Interviewer: The target is a DUF4258 domain-containing protein from Cystobacterineae: MDVFFDVGPFRLTRHAKQRAVERGISLEVVRIVIRHGMPLRDERGDRYSVQGVRRPCCIPPGLWNKALGVVVPVDRYGDIPTLIRESGPKAGAGRG

The starting nanobody, numbered sequentially along its chain, is: QVQLQESGGGLVQAGGSLRLSCAGSGRTFDLDAMAWFRQAPGKEREFVSSIILNTGSTVYRDSVKGRFTIARDNAANAVYLQMNSLKPEDTAVYYCAAGDFDRGKSYWGQGTQVTVSS

A model of the two together, with the target as the first chain:
Amino acid sequence: MDVFFDVGPFRLTRHAKQRAVERGISLEVVRIVIRHGMPLRDERGDRYSVQGVRRPCCIPPGLWNKALGVVVPVDRYGDIPTLIRESGPKAGAGRG
Amino acid sequence: QVQLQESGGGLVQAGGSLRLSCAGSGRTFDLDAMAWFRQAPGKEREFVSSIILNTGSTVYRDSVKGRFTIARDNAANAVYLQMNSLKPEDTAVYYCAAGDFDRGKSYWGQGTQVTVSS
């Protein structure tokens, strides 16, 4: 059953799916961030982001722009426990 | 339509090294990511490491960082996990997994046993 592996070997938790709806983050954007992004290390593991990554020619600028503010963490279970939208310093502070 | 086969497991003393391989067959061209998971007796399966095949970007669980290395072998159409400085707590069945992001499909190998004696 593939419903639990939305991004290959990684699984979006129920909480992450809820955050996607709340924050307007499509599964397509999550896939872009994982596929093309750079992992950034933090206290709980690695967080994928496309900040500072050159847009691949196969991805339209509009879709790429939607991905630029999205951070995708991967935890110790191989799960994506949440999705983070960073739109500025005060908007990103502790709202996870 | 993708078959994964792990190899390279076995018995090793603490401090030793093993190299696990995961060979894919079938339609491997469309794979986006490969990963290693492990499961010790009585515990839940846990993530060990992953590699995004497009970028080569890697992720490791904290307890294996600096000791384990995941890499792809383009000539063999495979990935491997080099495991150094092995500890008894690394004892588990190690599973290879792969994903096709666009089709929403994932594939799993049958696992290979790694046993680290103290």

Designer: All structures and binding outcomes here are computational estimates, and none has been measured.

Interviewer: What does D32E, in the binder's CDR1, do?

Designer: It gives a predicted loss. Binder D32 forms a salt bridge with target R35, whereas the glutamate variant cannot be placed reliably on the target. The charge is unchanged, so the extra length may be the problem. The starting design remains the parent.

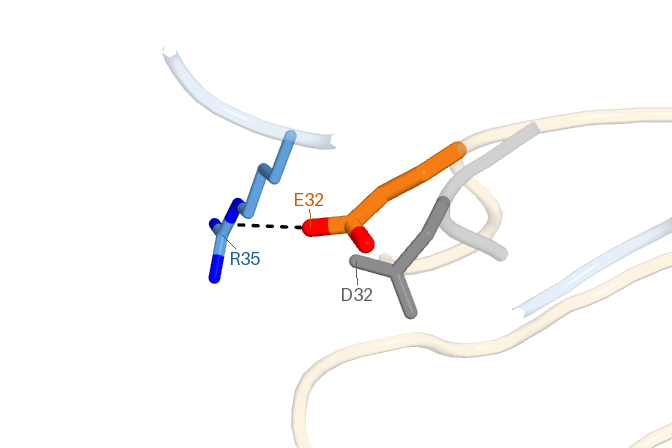
D32E beside target R35, with the old side chain gray, the new one orange and target residues blue. Dashes in these pictures mark polar contacts in a single prediction; some don't hold up in repeat predictions, and the text doesn't count them.

Interviewer: And G99F, in CDR3?

Designer: The predicted effect is positive. Glycine only grazes target G8 and P9, while phenylalanine rests against both and reaches target F5, plausibly filling a nonpolar gap. Other contacts shift, with binder S50 gaining target P9 and binder I52 losing target Y48. This variant becomes the parent.

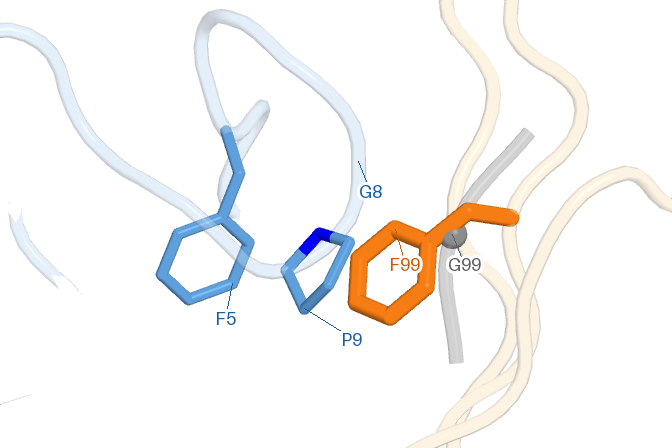
G99F with target F5, G8 and P9.

Interviewer: What about A35I in CDR1, with S50F and T55S in CDR2?

Designer: That is a large predicted loss. In the parent, binder A35 lies near target P9, binder S50 meets target P9 and F10, and binder T55 touches target H36. The variant has no dependable binding geometry. Enlarging two small residues near the same proline may crowd it, but no single mutation can be blamed.

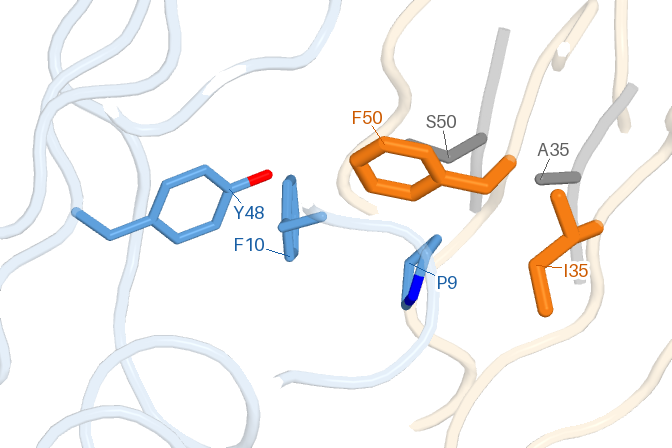
S50F and A35I with target P9, F10 and Y48.

Interviewer: How do F99D and D102R fare together in CDR3?

Designer: The calculation strongly disfavors them and yields no trustworthy complex. The parent's F99 covers target F5, G8 and P9, and its D102 pairs with target R35. Aspartate would bring charge to a nonpolar patch, and arginine would face another positive charge. Either could contribute.

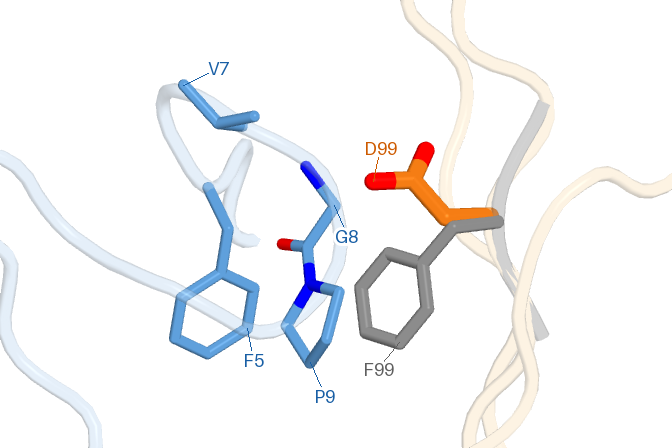
F99D laid onto the parent's pose, with target F5, V7, G8 and P9.

Interviewer: What happens with V59M in CDR2 and G104D in CDR3?

Designer: This variant is a better predicted binder. Valine touches target F10 and Y48, while the longer, flexible methionine keeps F10 and trades Y48 for D46 and V74. Binder position 104 goes from skimming target F4 to skimming target R31, where a negative charge may help. This comparison cannot separate the mutations, and both pass into the new parent.

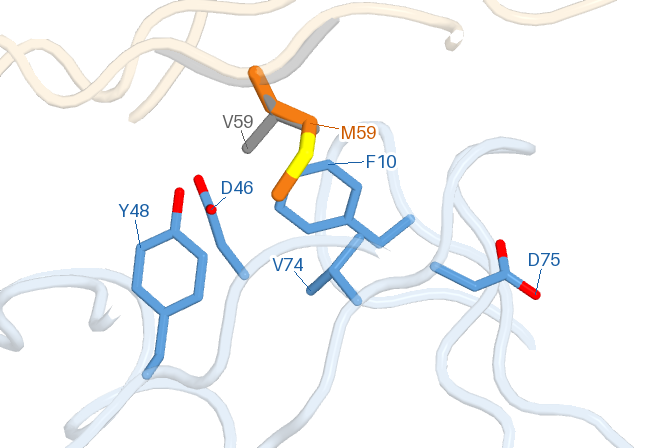
V59M with target F10, D46, Y48 and V74.

Interviewer: And S50G with the CDR3 mutation F101L?

Designer: The predicted effect is strongly negative. Binder F101 lies against target V7, G8, R31, I34 and R35, and its backbone hydrogen-bonds to R31. Leucine may cover that surface less well, while glycine removes the side chain facing target P9 and F10. Both ideas are inferences, since the variant's placement is uncertain.

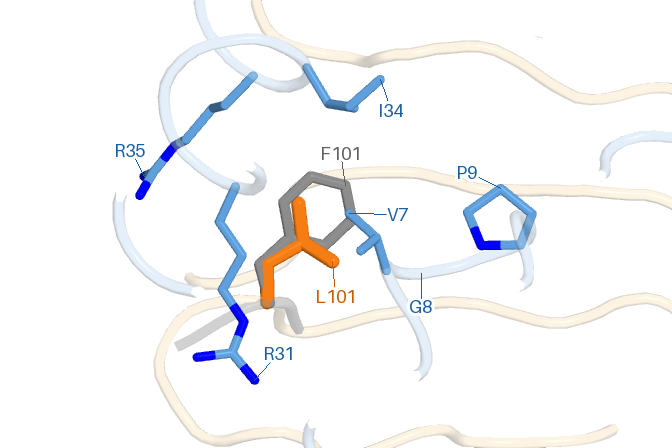
F101L with target V7, G8, R31, I34 and R35.

Interviewer: What comes of combining T55H, F99M and F101A?

Designer: The variant is expected to be a much weaker binder, with no reliable arrangement on the target. It gives up the ring over target G8 and P9 and the ring spanning target V7, G8 and the R31 helix, and it alters the residue beside target H36. Lost aromatic packing is a plausible cause, though the effects are entangled.

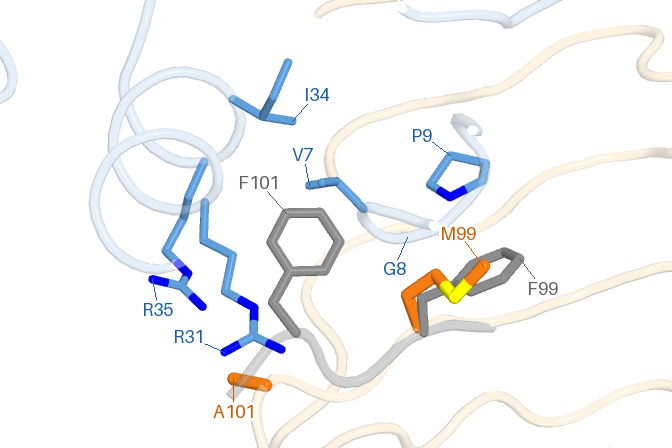
F101A and F99M laid onto the parent's pose, with target V7, G8, P9, R31, I34 and R35.

Interviewer: How about S57Y in CDR2?

Designer: It brings a predicted gain. Serine touches target P39 and hydrogen-bonds to target Y48. Tyrosine loses that bond but lies across target M38 as well as P39, suggesting that broader nonpolar contact is worth more here. Y57 is carried forward.

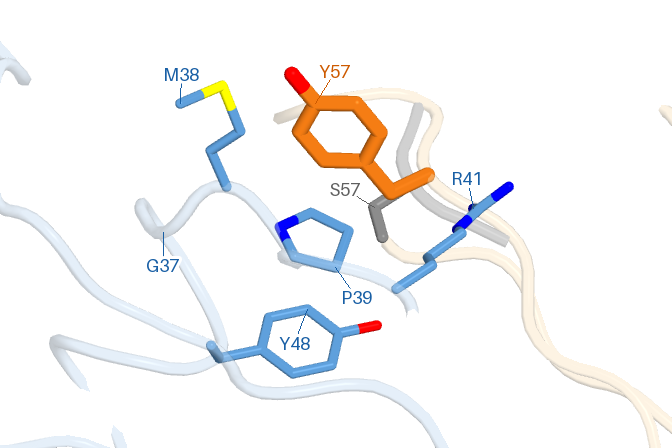
S57Y with target M38, P39 and Y48.

Interviewer: What does S50F do by itself?

Designer: It produces a large predicted loss. Serine contacts target P9 and F10, but phenylalanine keeps only F10. Binder A33, F47 and I52 also lose their respective contacts with target P9, F10 and R35, although packing around target F5 increases. The ring seems to push neighboring residues out of place.

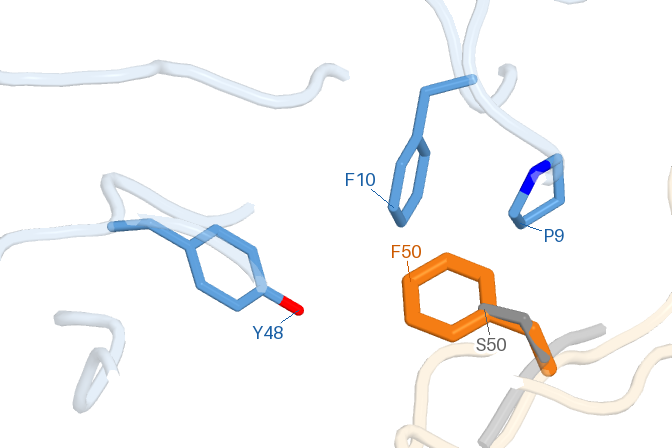
S50F with target P9, F10 and Y48.

Interviewer: And N54S and Y57L in CDR2, together with D104W?

Designer: That variant is a far poorer predicted binder. In the parent, binder N54 hydrogen-bonds to target H36 and the R35 backbone, binder Y57 covers target M38 and P39, and binder D104 now forms a salt bridge with target R31. The mutations put all of these at risk, but no credible complex emerges to show what replaces them.

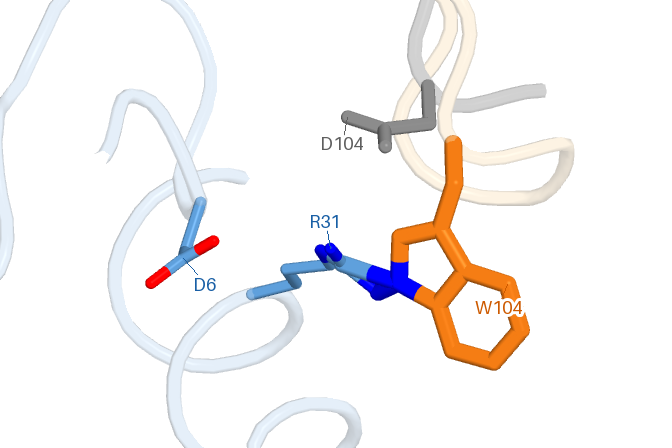
D104W with target D6 and R31.

Interviewer: What about S50N, F101L and D102N?

Designer: The set is heavily disfavored by the calculation. Binder N50 still meets target P9 and F10. Binder L101 retains the backbone hydrogen bond to target R31 but loses the ring's packing, and binder N102 has a hydrogen bond to target R35 in place of a salt bridge. A looser hold on that helix may explain the result, though no mutation is isolated.

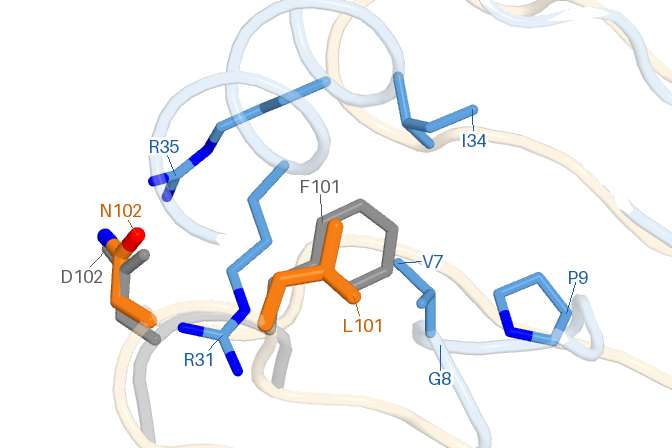
F101L and D102N with target V7, G8, R31, I34 and R35.

Interviewer: F99Y adds just a hydroxyl. What follows?

Designer: A large predicted loss. Either ring contacts target G8 and P9, so local packing does not explain it. Elsewhere, backbone hydrogen bonds disappear between binder D62 and target R76, and between binder F101 and target R31. Accommodating the hydroxyl may shift the binder.

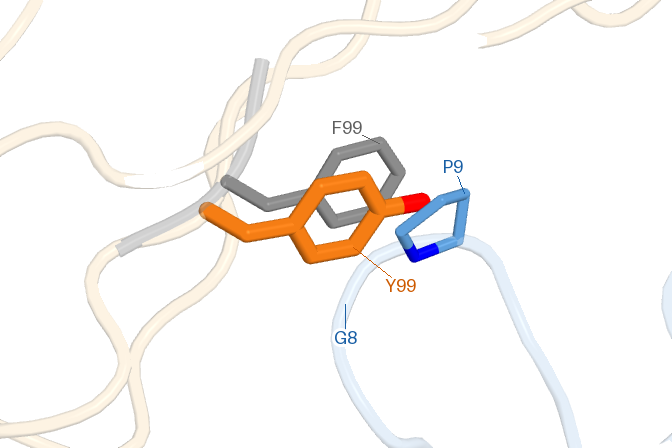
F99Y with target G8 and P9.

Interviewer: How does M59V fare alongside D102V?

Designer: The pair is expected to make a much weaker binder. Binder position 59 keeps target V74 and exchanges target D46 for F10. Valine at 102 cannot form the salt bridge and scarcely reaches target R35, and binder F101 loses its backbone bond to target R31. The missing charge pair probably contributes.

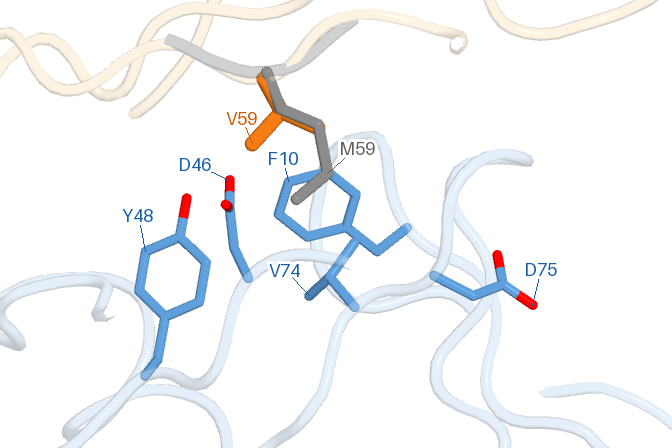
M59V with target F10, D46, Y48 and V74.

Interviewer: And M59V alone?

Designer: The predicted effect is negative, though less so than for the pair. Methionine reaches target D46 and V74, whereas valine sits against target F10 and Y48. The longer side chain appears to suit this site, and the milder loss suggests that D102V adds a cost of its own. The parent keeps M59.

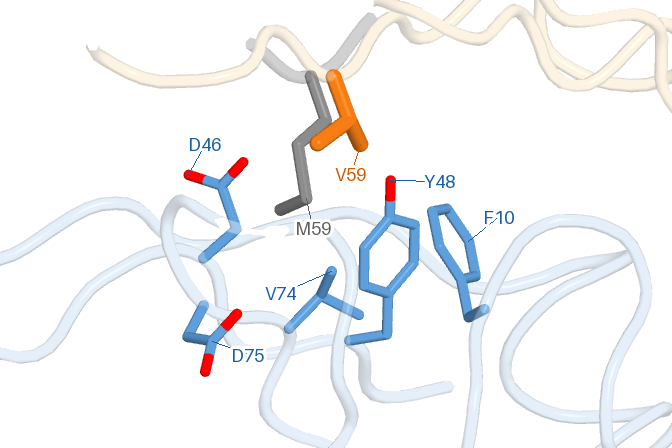
M59V as a single mutation, with target F10, D46, Y48 and V74.

Interviewer: What does S50R do?

Designer: It is strongly disfavored by the calculation, which finds no convincing way to seat the binder. Serine fits against target P9 and F10, and a long, charged arginine probably finds neither room nor a partner there. As with phenylalanine, the result points to a size limit.

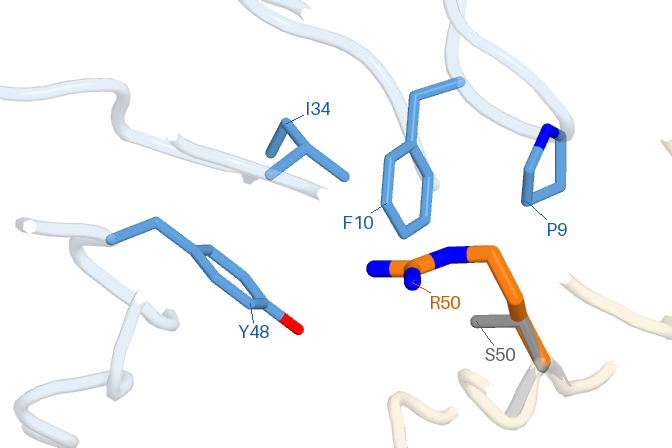
S50R laid onto the parent's pose, with target P9, F10, I34 and Y48.

Interviewer: What about D32F?

Designer: It makes a much poorer predicted binder. The ring touches target G8, I34 and R35, and other binder residues gain contact with target F5. However, the salt bridge to target R35 is gone, and binder F101 loses both its packing against target I34 and its bond to R31. The two rings may compete for space, with the lost charge adding to the cost.

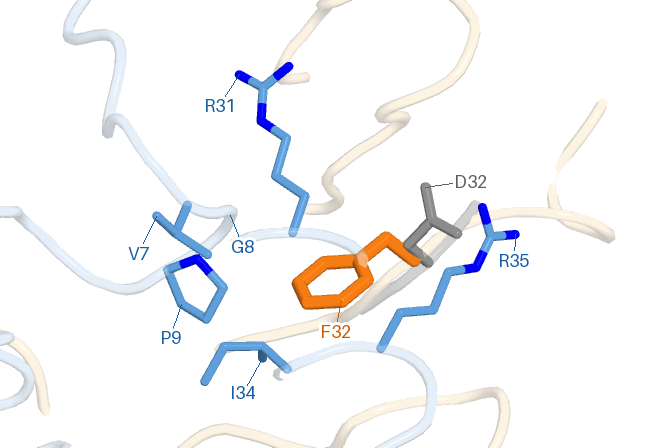
D32F with target G8, R31, I34 and R35.

Interviewer: And Y57W and T58S in CDR2, with F101Y?

Designer: Together they give a predicted gain. Tryptophan keeps target M38 and P39 and extends to R41, while serine preserves threonine's backbone hydrogen bond to that arginine. Binder Y101 retains most of the old ring's contacts, losing target R35 but adding a hydrogen bond to the target G8 backbone. Binder M59 loses target D46. The wider ring or the new bond could be responsible, and all three mutations are kept.

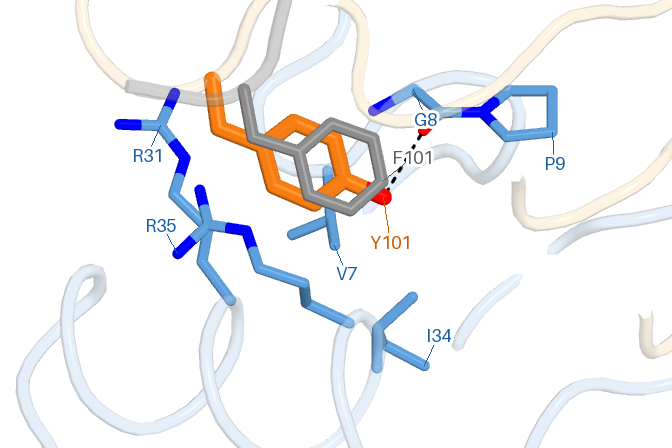
F101Y with target V7, G8, R31, I34 and R35.

Interviewer: Which design comes out best overall?

Designer: That one, which is expected to be a much stronger binder than the start. It carries S57W, T58S, V59M, G99F, F101Y and G104D: QVQLQESGGGLVQAGGSLRLSCAGSGRTFDLDAMAWFRQAPGKEREFVSSIILNTGWSMYRDSVKGRFTIARDNAANAVYLQMNSLKPEDTAVYYCAAFDYDRDKSYWGQGTQVTVSS

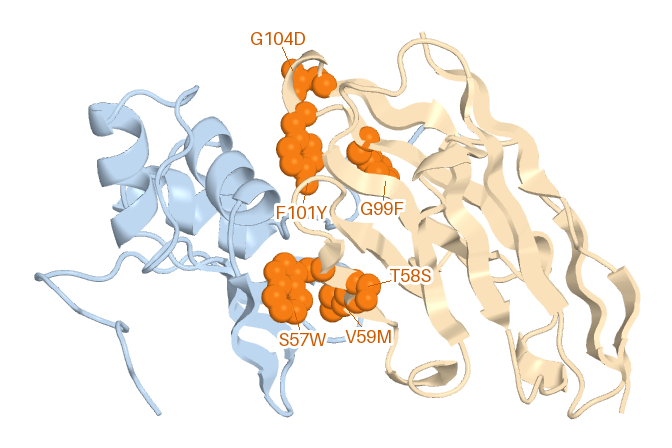
The final complex, with the target pale blue, the binder pale orange and side chains that differ from the start as orange spheres.

Interviewer: So what does this target want from a binder?

Designer: The predictions favor aromatic packing flanked by acidic residues. In CDR3, that means phenylalanine at 99 over target F5, G8 and P9, and tyrosine or phenylalanine at 101 between target V7 and G8 and the helix bearing R31 and I34. Binder D32 and D102 pair with target R35, and binder D104 with target R31.

In CDR2, they favor a broad aromatic at 57 over target M38 and P39, methionine at 59 reaching target V74, and a small serine at 50 beside target P9. The best design also keeps N54's hydrogen bonds to the target helix, along with framework packing by F37, F47 and W108 around target F5, P9 and F10, though these are not tested individually.

They argue against bulk at binder position 50, a hydroxyl on the ring at 99, and lengthening or neutralizing D32. Variants that remove the ring at 101 or the negative charge at 102 are also disfavored, although those mutations always come with others.